# Redesigning a minibinder against a Streptomyces DUF6197 family protein

The target, a DUF6197 family protein from Streptomyces or possibly one domain of it: MTNPQLAAVYEKAADVIRLNHHHKGAFYDGMATLTRERSQVAVCSLGALSLVLTGSPQPPADFDDCDPTYQDAVWFLSWRIQSAVVSEDPEERIADWNDQSERTEEEVAAAFESAARDIEFMFAAPALKAVA

The starting minibinder, 73 residues long: MTEEEIDEFVDRKGGKPPLKDTPEEAERRERYEAEKRAAQRAFVRESLARDGAPPTLAEFIAFAKEFQRRRRA

Predicted complex (target, then binder):
Amino acid sequence: MTNPQLAAVYEKAADVIRLNHHHKGAFYDGMATLTRERSQVAVCSLGALSLVLTGSPQPPADFDDCDPTYQDAVWFLSWRIQSAVVSEDPEERIADWNDQSERTEEEVAAAFESAARDIEFMFAAPALKAVA
Amino acid sequence: MTEEEIDEFVDRKGGKPPLKDTPEEAERRERYEAEKRAAQRAFVRESLARDGAPPTLAEFIAFAKEFQRRRRA
Repeated sequence: MTNPQLAAVYEKAADVIRLNHHHKGAFYDGMATLTRERSQVAVCSLGALSLVLTGSPQPPADFDDCDPTYQDAVWFLSWRIQSAVVSEDPEERIADWNDQSERTEEEVAAAFESAARDIEFMFAAPALKAVA
Repeated sequence: MTEEEIDEFVDRKGGKPPLKDTPEEAERRERYEAEKRAAQRAFVRESLARDGAPPTLAEFIAFAKEFQRRRRA
């Protein structure tokens, strides 16, 4: 997966958060799906990433055996946020951060946008390192 | 990549820290975050010295995984 592809995933996730709105306590607003499409209901941060990558706000059941793009997106975001839990599981760290009472929709969207910019600016392309 | 760019990259975080921590929890989290930043800064400097370039995303993710794994030791 390339840097521009991951940056695009984060930018789209920010759009999802703003359009579908932010959800806490679950990956998506399950009660809302009684009357709306699952792709349109409020999502948490992990749900937004999953929706962008797979079309479903339900994250992969087995994180260690899933789309590498989803894995990379989760690991990089998990490094950037400040979670109260000290877990090796990056999904758990993101879920804790997402569900904090002070977390706002704009802050979540901005975190995705900031991550996209760092990917575009702060990391070397693999081709540059391959010749070294 | 200048020292200012390294600091910006290392110190830019997505959102504010948890605000519901007790003083003890906040101190522990601050120490953990400082350790993360110091390790990240060292990692980026090592890449610049070795390769003349910052890390790739793949290299960074491997570093992040190893950093988290070590905390259990």

The target offers a hydrophobic surface made of W75, F76, W79, M122 and F123, a largely polar stretch from R80 to E102, and a positive charge at K129. The binder lays helix 3 across the aromatic residues, with helices 1 and 2 contributing nearby. Its first connecting loop follows the polar stretch, and its second meets target A124 and K129.

All structures here, and all verdicts on whether binding rises, falls or holds, are computed rather than measured. Each trial modifies the parent sequence, meaning the best design so far.

Trial 1. The replacements are F9Y, P17T and F60L. Binder F9 lies against target D118, M122 and F123, P17 grazes target Q82 and E102, and F60 rests on target F76, W79 and F123. The predicted effect on binding, judged against the parent sequence, is a large reduction. Y9 keeps only target M122, and L60 loses target W79. Leucine may be too small to span the aromatic patch, though its effect is not isolated.

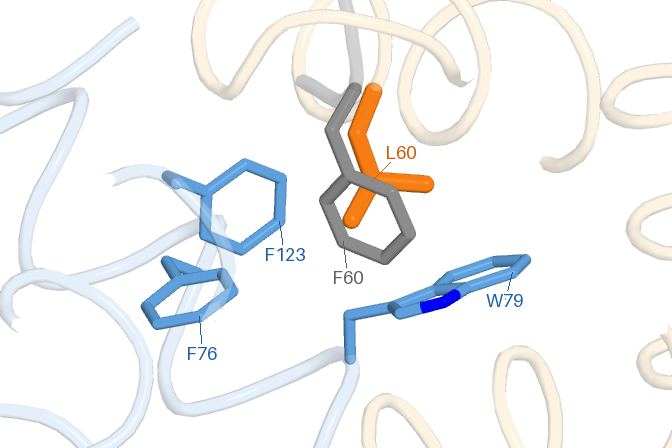
F60L with target F76, W79 and F123, showing the old side chain in gray, the new one in orange and target residues in blue. Throughout, dashed lines are the polar contacts of just the one model drawn; the text goes by what most predictions agree on, which may be fewer bonds.

Trial 2. Consider M1Y, F9M and P55I. Binder M1 and F9 both touch target M122, while P55 forms a backbone-to-backbone hydrogen bond with target A124. Relative to the parent sequence, predicted affinity is sharply lowered. The variant cannot be placed reliably on the target, so its contacts are unknown. Losing proline's rigidity at binder position 55 is one possible cause.

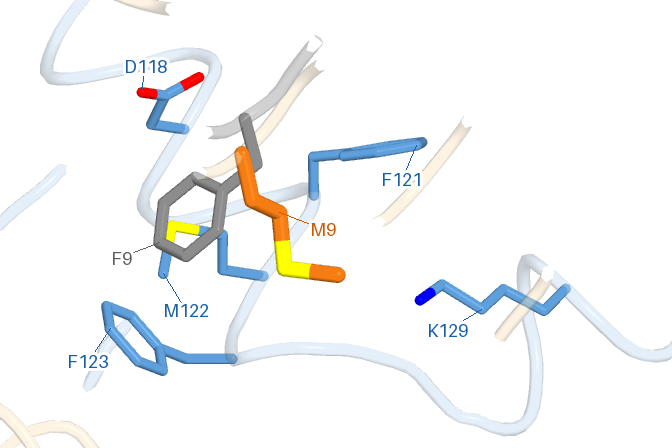
F9M with target residues including D118, M122 and F123.

Trial 3. P18V changes a loop residue lying on target Q82, A84 and Q100, and Q68K a helix 3 residue against target W75 and R93. Carrying both, the binder is expected to attach less firmly than the parent sequence. V18 contacts target Q100 and E102 but leaves Q82 and A84. K68 keeps target W75 and adds E88, yet puts a positive charge beside target R93, so repulsion may contribute.

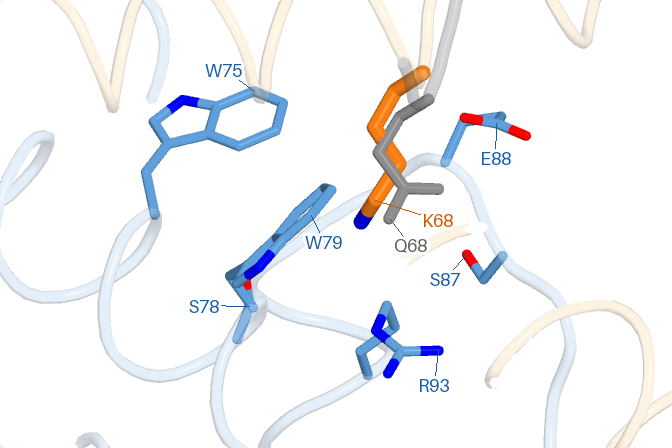
Q68K with target residues including W75, E88 and R93.

Trial 4. This trial makes R29S, E33K and L57M. Binder R29 brushes target Q82 and S83, E33 leans on target Q82, and L57 sits against target F76 and F123. Once these are made, the binder is predicted to grip far more loosely than the parent sequence does. No dependable bound arrangement emerges, leaving no contacts to explain the loss.

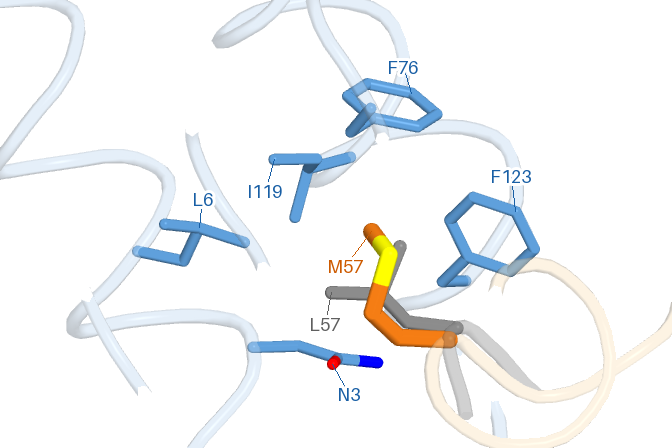
L57M with target N3, L6, F76, I119 and F123.

Trial 5. Next come K13F and L19T. Binder K13, at the end of helix 1, rests on target R80, while L19 touches target E102 and hydrogen-bonds to it through the backbone. The predicted outcome is a gain of affinity, and both replacements enter the parent sequence. F13 keeps target R80 and reaches F76, W79, M122 and F123, and T19 adds a side-chain hydrogen bond to target E102. Each plausibly suits its surroundings, a ring among hydrophobic groups and a hydroxyl beside a carboxylate, but their contributions cannot be separated.

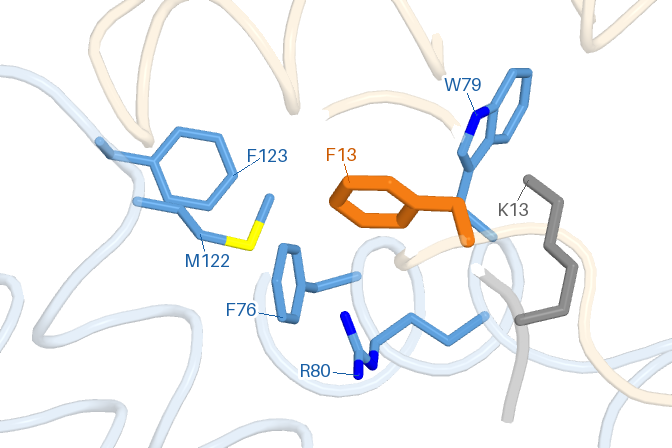
K13F with target F76, W79, R80, M122 and F123, the old binder superimposed on the new pose.

Trial 6. E33R reverses a charge next to target Q82, and P54R replaces a loop proline whose backbone hydrogen-bonds to target K129. Against the parent sequence, the computed effect on binding is a large reduction. Both contacts survive, and R54 adds a hydrogen bond to the backbone of target M122, but binder G15 and T19 lose hydrogen bonds to target Q82 and E102, respectively. Together with trial 4, this suggests that positive charge suits binder position 33 poorly, although neither trial tests it alone.

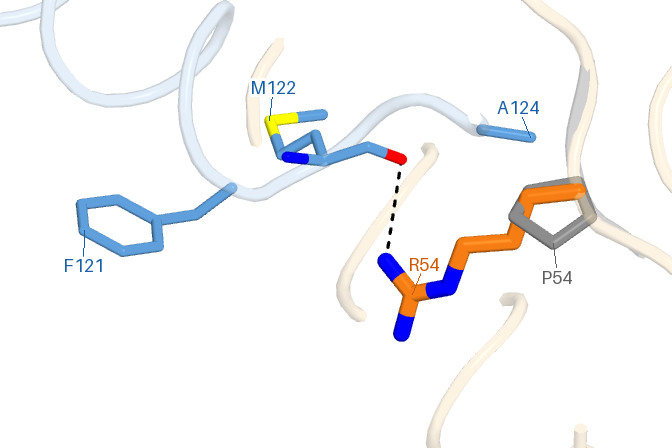
P54R with target F121, M122 and A124.

Trial 7. Consider F9Y, K16P and P54R. Binder F9 touches target M122 and F123, K16 forms a salt bridge with target E107, and the P54 backbone bonds to target K129. Modelled affinity is lowered relative to the parent sequence. Y9 trades target F123 for a hydrogen bond to the M122 backbone, P16 gives up the salt bridge, and R54 keeps the backbone bond. Binder R12 and F13 also lose contacts with target R80, so the end of helix 1 may be less well seated.

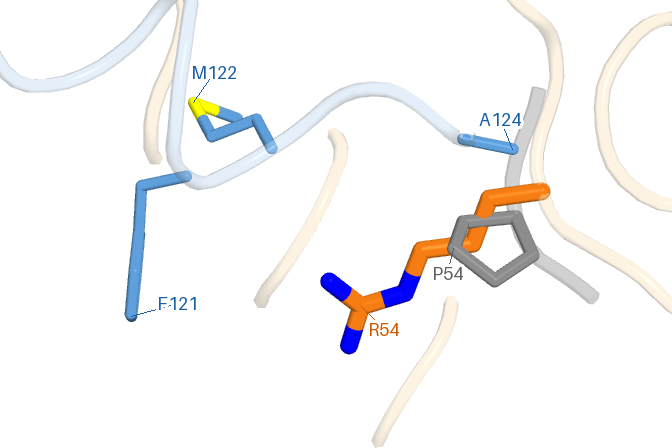
P54R beside target F121, M122 and A124.

Trial 8. P55D alters the residue whose backbone pairs with target A124, and Q68K one that rests on target W75. Carrying these, the binder is predicted to attach much less firmly than the parent sequence. Its position on the target is too uncertain to read contacts from. A more flexible loop, or the like-charge pairing seen in trial 3, could be responsible.

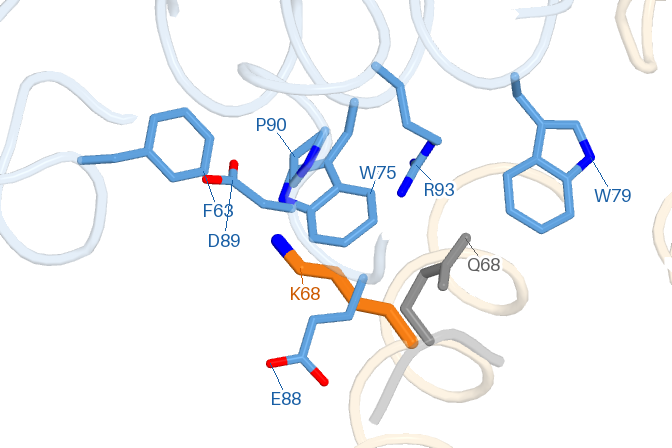
Q68K with target residues including W75, E88 and R93, the variant superimposed on the earlier design's pose.

Trial 9. The replacements are E25Q, P54R and A64I. Binder E25 only skims target A84, the P54 backbone bonds to target K129, and A64 in helix 3 meets target W79. Once they are made, the binder is expected to grip more tightly than the parent sequence, and all three are carried forward. Q25 stays peripheral, R54 bonds to the backbone of target M122, and I64 touches target W75 as well as W79. The larger hydrophobic side chain plausibly fills space by the tryptophans, though the gain belongs to the set as a whole.

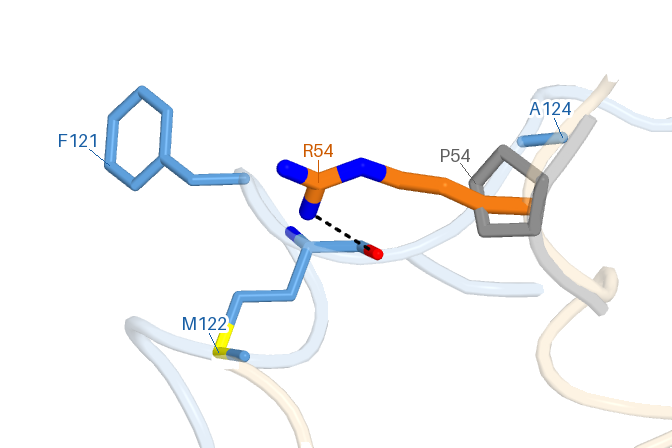
P54R near target F121, M122 and A124.

Trial 10. This trial pairs R12Y with Y32Q. Binder R12 forms a salt bridge with target D118 and touches M122, while lying near the like charges of target R80 and R117. Binder Y32 covers target V86. The predicted outcome is a large loss of affinity from the parent sequence. Y12 rests on target R80 with no salt bridge, Q32 scarcely reaches target V86, and binder F13 loses target F76, W79 and R80. Any relief of repulsion seems outweighed by the lost pairing and packing.

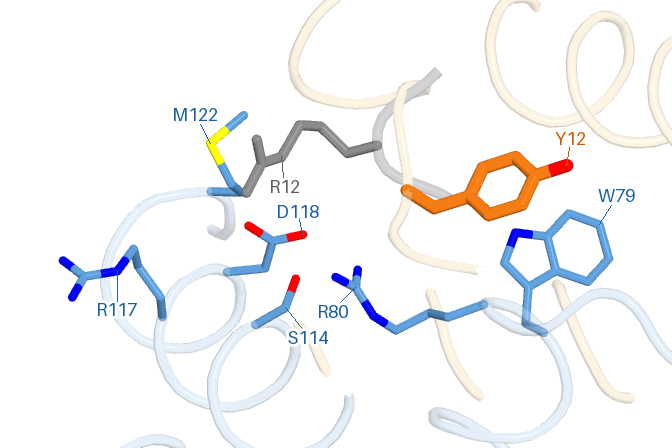
R12Y with target residues including R80, R117, D118 and M122.

Trial 11. Here the replacements are F13R, P17G and F60L. Binder F13 and F60 share target F76, W79 and F123, and P17 lies on target Q82. Their predicted effect on binding, judged against the parent sequence, is a large reduction. R13 makes only glancing contacts, G17 hardly meets target Q82, and L60 again loses target W79. Removing both rings probably leaves the hydrophobic patch poorly covered, and glycine may slacken the loop.

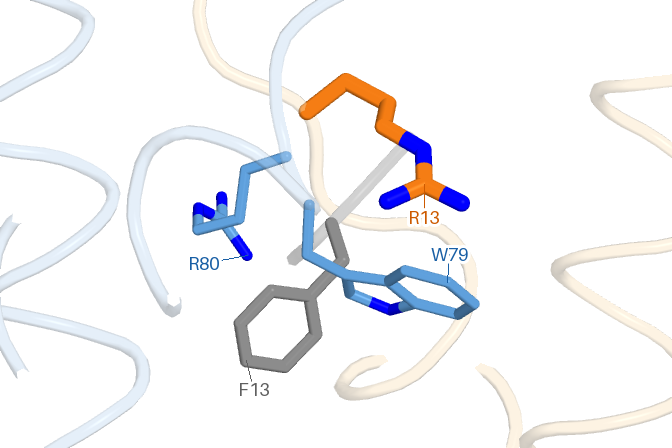
F13R with target W79 and R80, the old binder superimposed on the new pose.

Trial 12. Consider D21F, R28L and D51E. Binder D21 and R28 lightly touch target A84 and V86, respectively, while D51 forms a salt bridge with target K129. Relative to the parent sequence, computed affinity is greatly lowered. Neither F21 nor E51 holds a lasting contact, and L28 remains marginal. Glutamate keeps the charge but is one carbon longer, which suggests that the salt bridge depends on reach. The other replacements may also contribute to the loss.

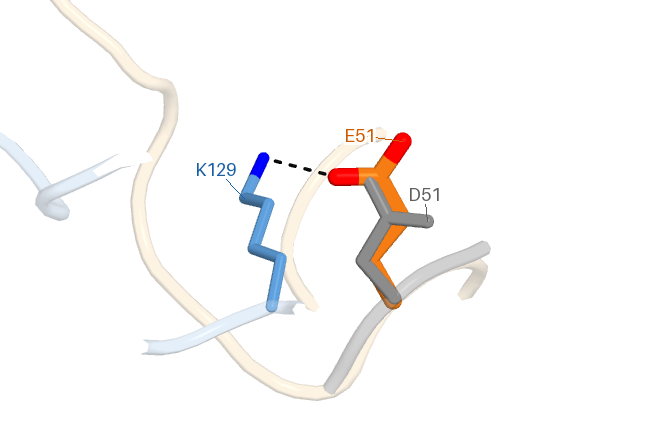
D51E with target K129.

Trial 13. This trial makes K16L, P18G and E59L. Binder K16 and E59 form salt bridges with target E107 and K129, respectively, and P18 sits on target Q82 and A84. With these replacements, the binder is expected to attach far less firmly than the parent sequence. Both bridges vanish, G18 merely grazes target Q100, and binder G15, P17 and T19 lose contacts too. A floppier loop and weaker charge pairing at target K129 are plausible causes.

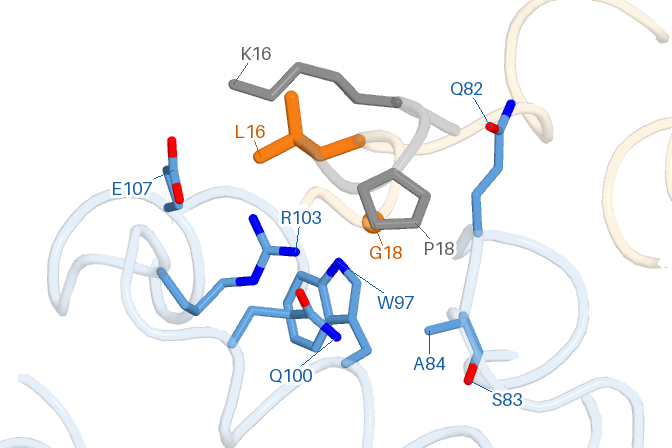
K16L and P18G with target residues including Q82, A84, Q100 and E107.

Trial 14. The replacements are R12P, R29D and R72I. Binder R12 pairs with target D118, R29 hydrogen-bonds to target Q82, and R72 lies against target E88. Once they are made, the modelled grip is much looser than that of the parent sequence. I72 keeps its contact, but P12 has no stable partner and D29 loses the hydrogen bond. Proline lacks the backbone NH that a helix uses, so it may distort helix 1, consistent with neighbouring F13 leaving target F76, W79 and R80.

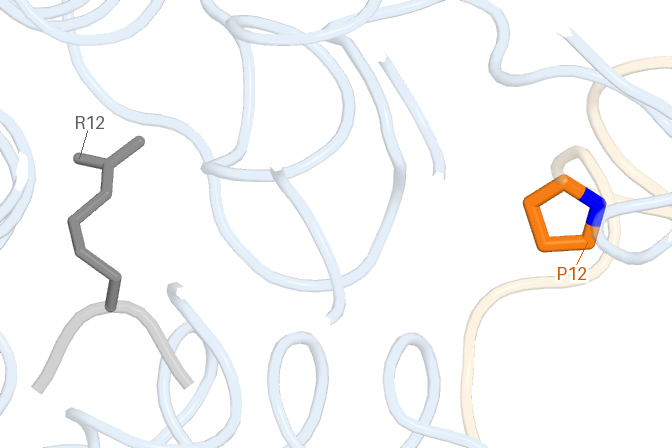
R12P, with the old binder superimposed on the new pose and no target residue near enough to draw.

Trial 15. Y32Q replaces a ring lying on target V86, and L57M a side chain nestled among target N3, F76, I119 and F123. The predicted outcome is a large loss of affinity from the parent sequence. Q32 exchanges its packing for a hydrogen bond to target R93, and M57 gains target M1 and L6 but loses F76. The new contacts apparently do not repay the hydrophobic packing given up.

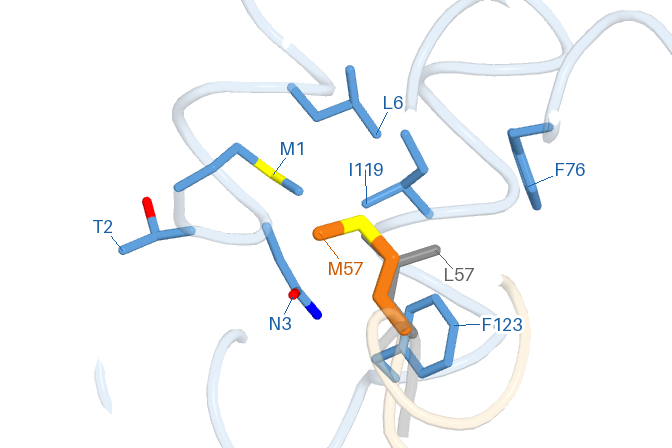
L57M with target residues including M1, L6, F76 and F123.

Trial 16. This trial combines F9Y, K16P and F43L. Binder F9 touches target M122 and F123, K16 pairs with target E107, and F43 in helix 2 has no consistent target contact. The predicted effect on binding, judged against the parent sequence, is an improvement, and all three are kept. Y9 hydrogen-bonds to the backbone of target M122, P16 drops the salt bridge, and L43 stays off the interface. Binder G15 gains a backbone hydrogen bond with target R80, while F13 loses target W79 and R80. Since F9Y and K16P accompany a loss in trial 7, the difference may lie in F43L or the inherited E25Q and A64I. The contacts do not settle which.

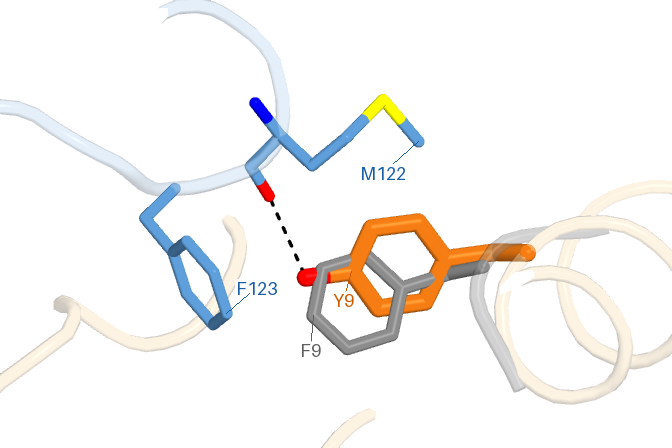
F9Y with target M122 and F123.

The best design overall comes from trial 16. It carries F9Y, K13F, K16P, L19T, E25Q, F43L, P54R and A64I, has a confidently modelled interface, and is predicted to bind far better than the starting design.

Its sequence: MTEEEIDEYVDRFGGPPPTKDTPEQAERRERYEAEKRAAQRALVRESLARDGARPTLAEFIAFIKEFQRRRRA

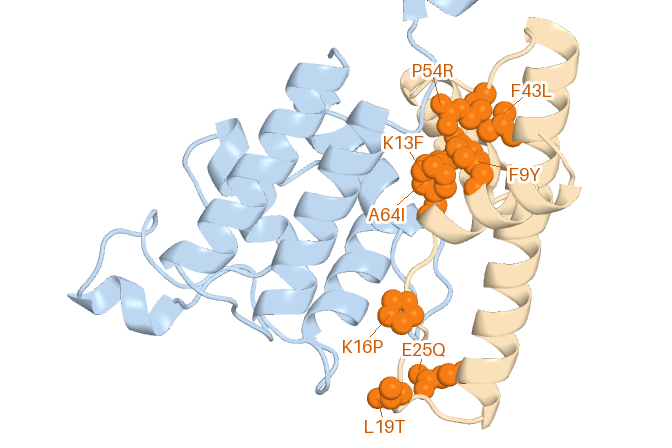
The whole final complex, with the target pale blue, the binder pale orange and side chains that differ from the start as orange spheres.

For this target, the predictions favor broad hydrophobic coverage of W75, F76, W79 and F123. The binder supplies it with aromatic rings at 13 and 60, leucine at 57 and isoleucine at 64, supported by I61, F63 and F67. Around that patch, they favor specific polar partners: R12 for target D118, T19 for target E102, and D51 and E59 for target K129. Binder P18 and P55 appear to hold the loops against the target, and Y32 covers target V86. Binder Y9, P16 and R54 are favored only in some combinations.

The predictions disfavor sets that shrink binder F60, put positive charge at 33 or 68, remove the prolines at 18 or 55, substitute methionine at 57 or glutamine at 32, or disturb the salt bridges from 12, 51 and 59. Because every trial changes several residues, these preferences are inferences from combinations.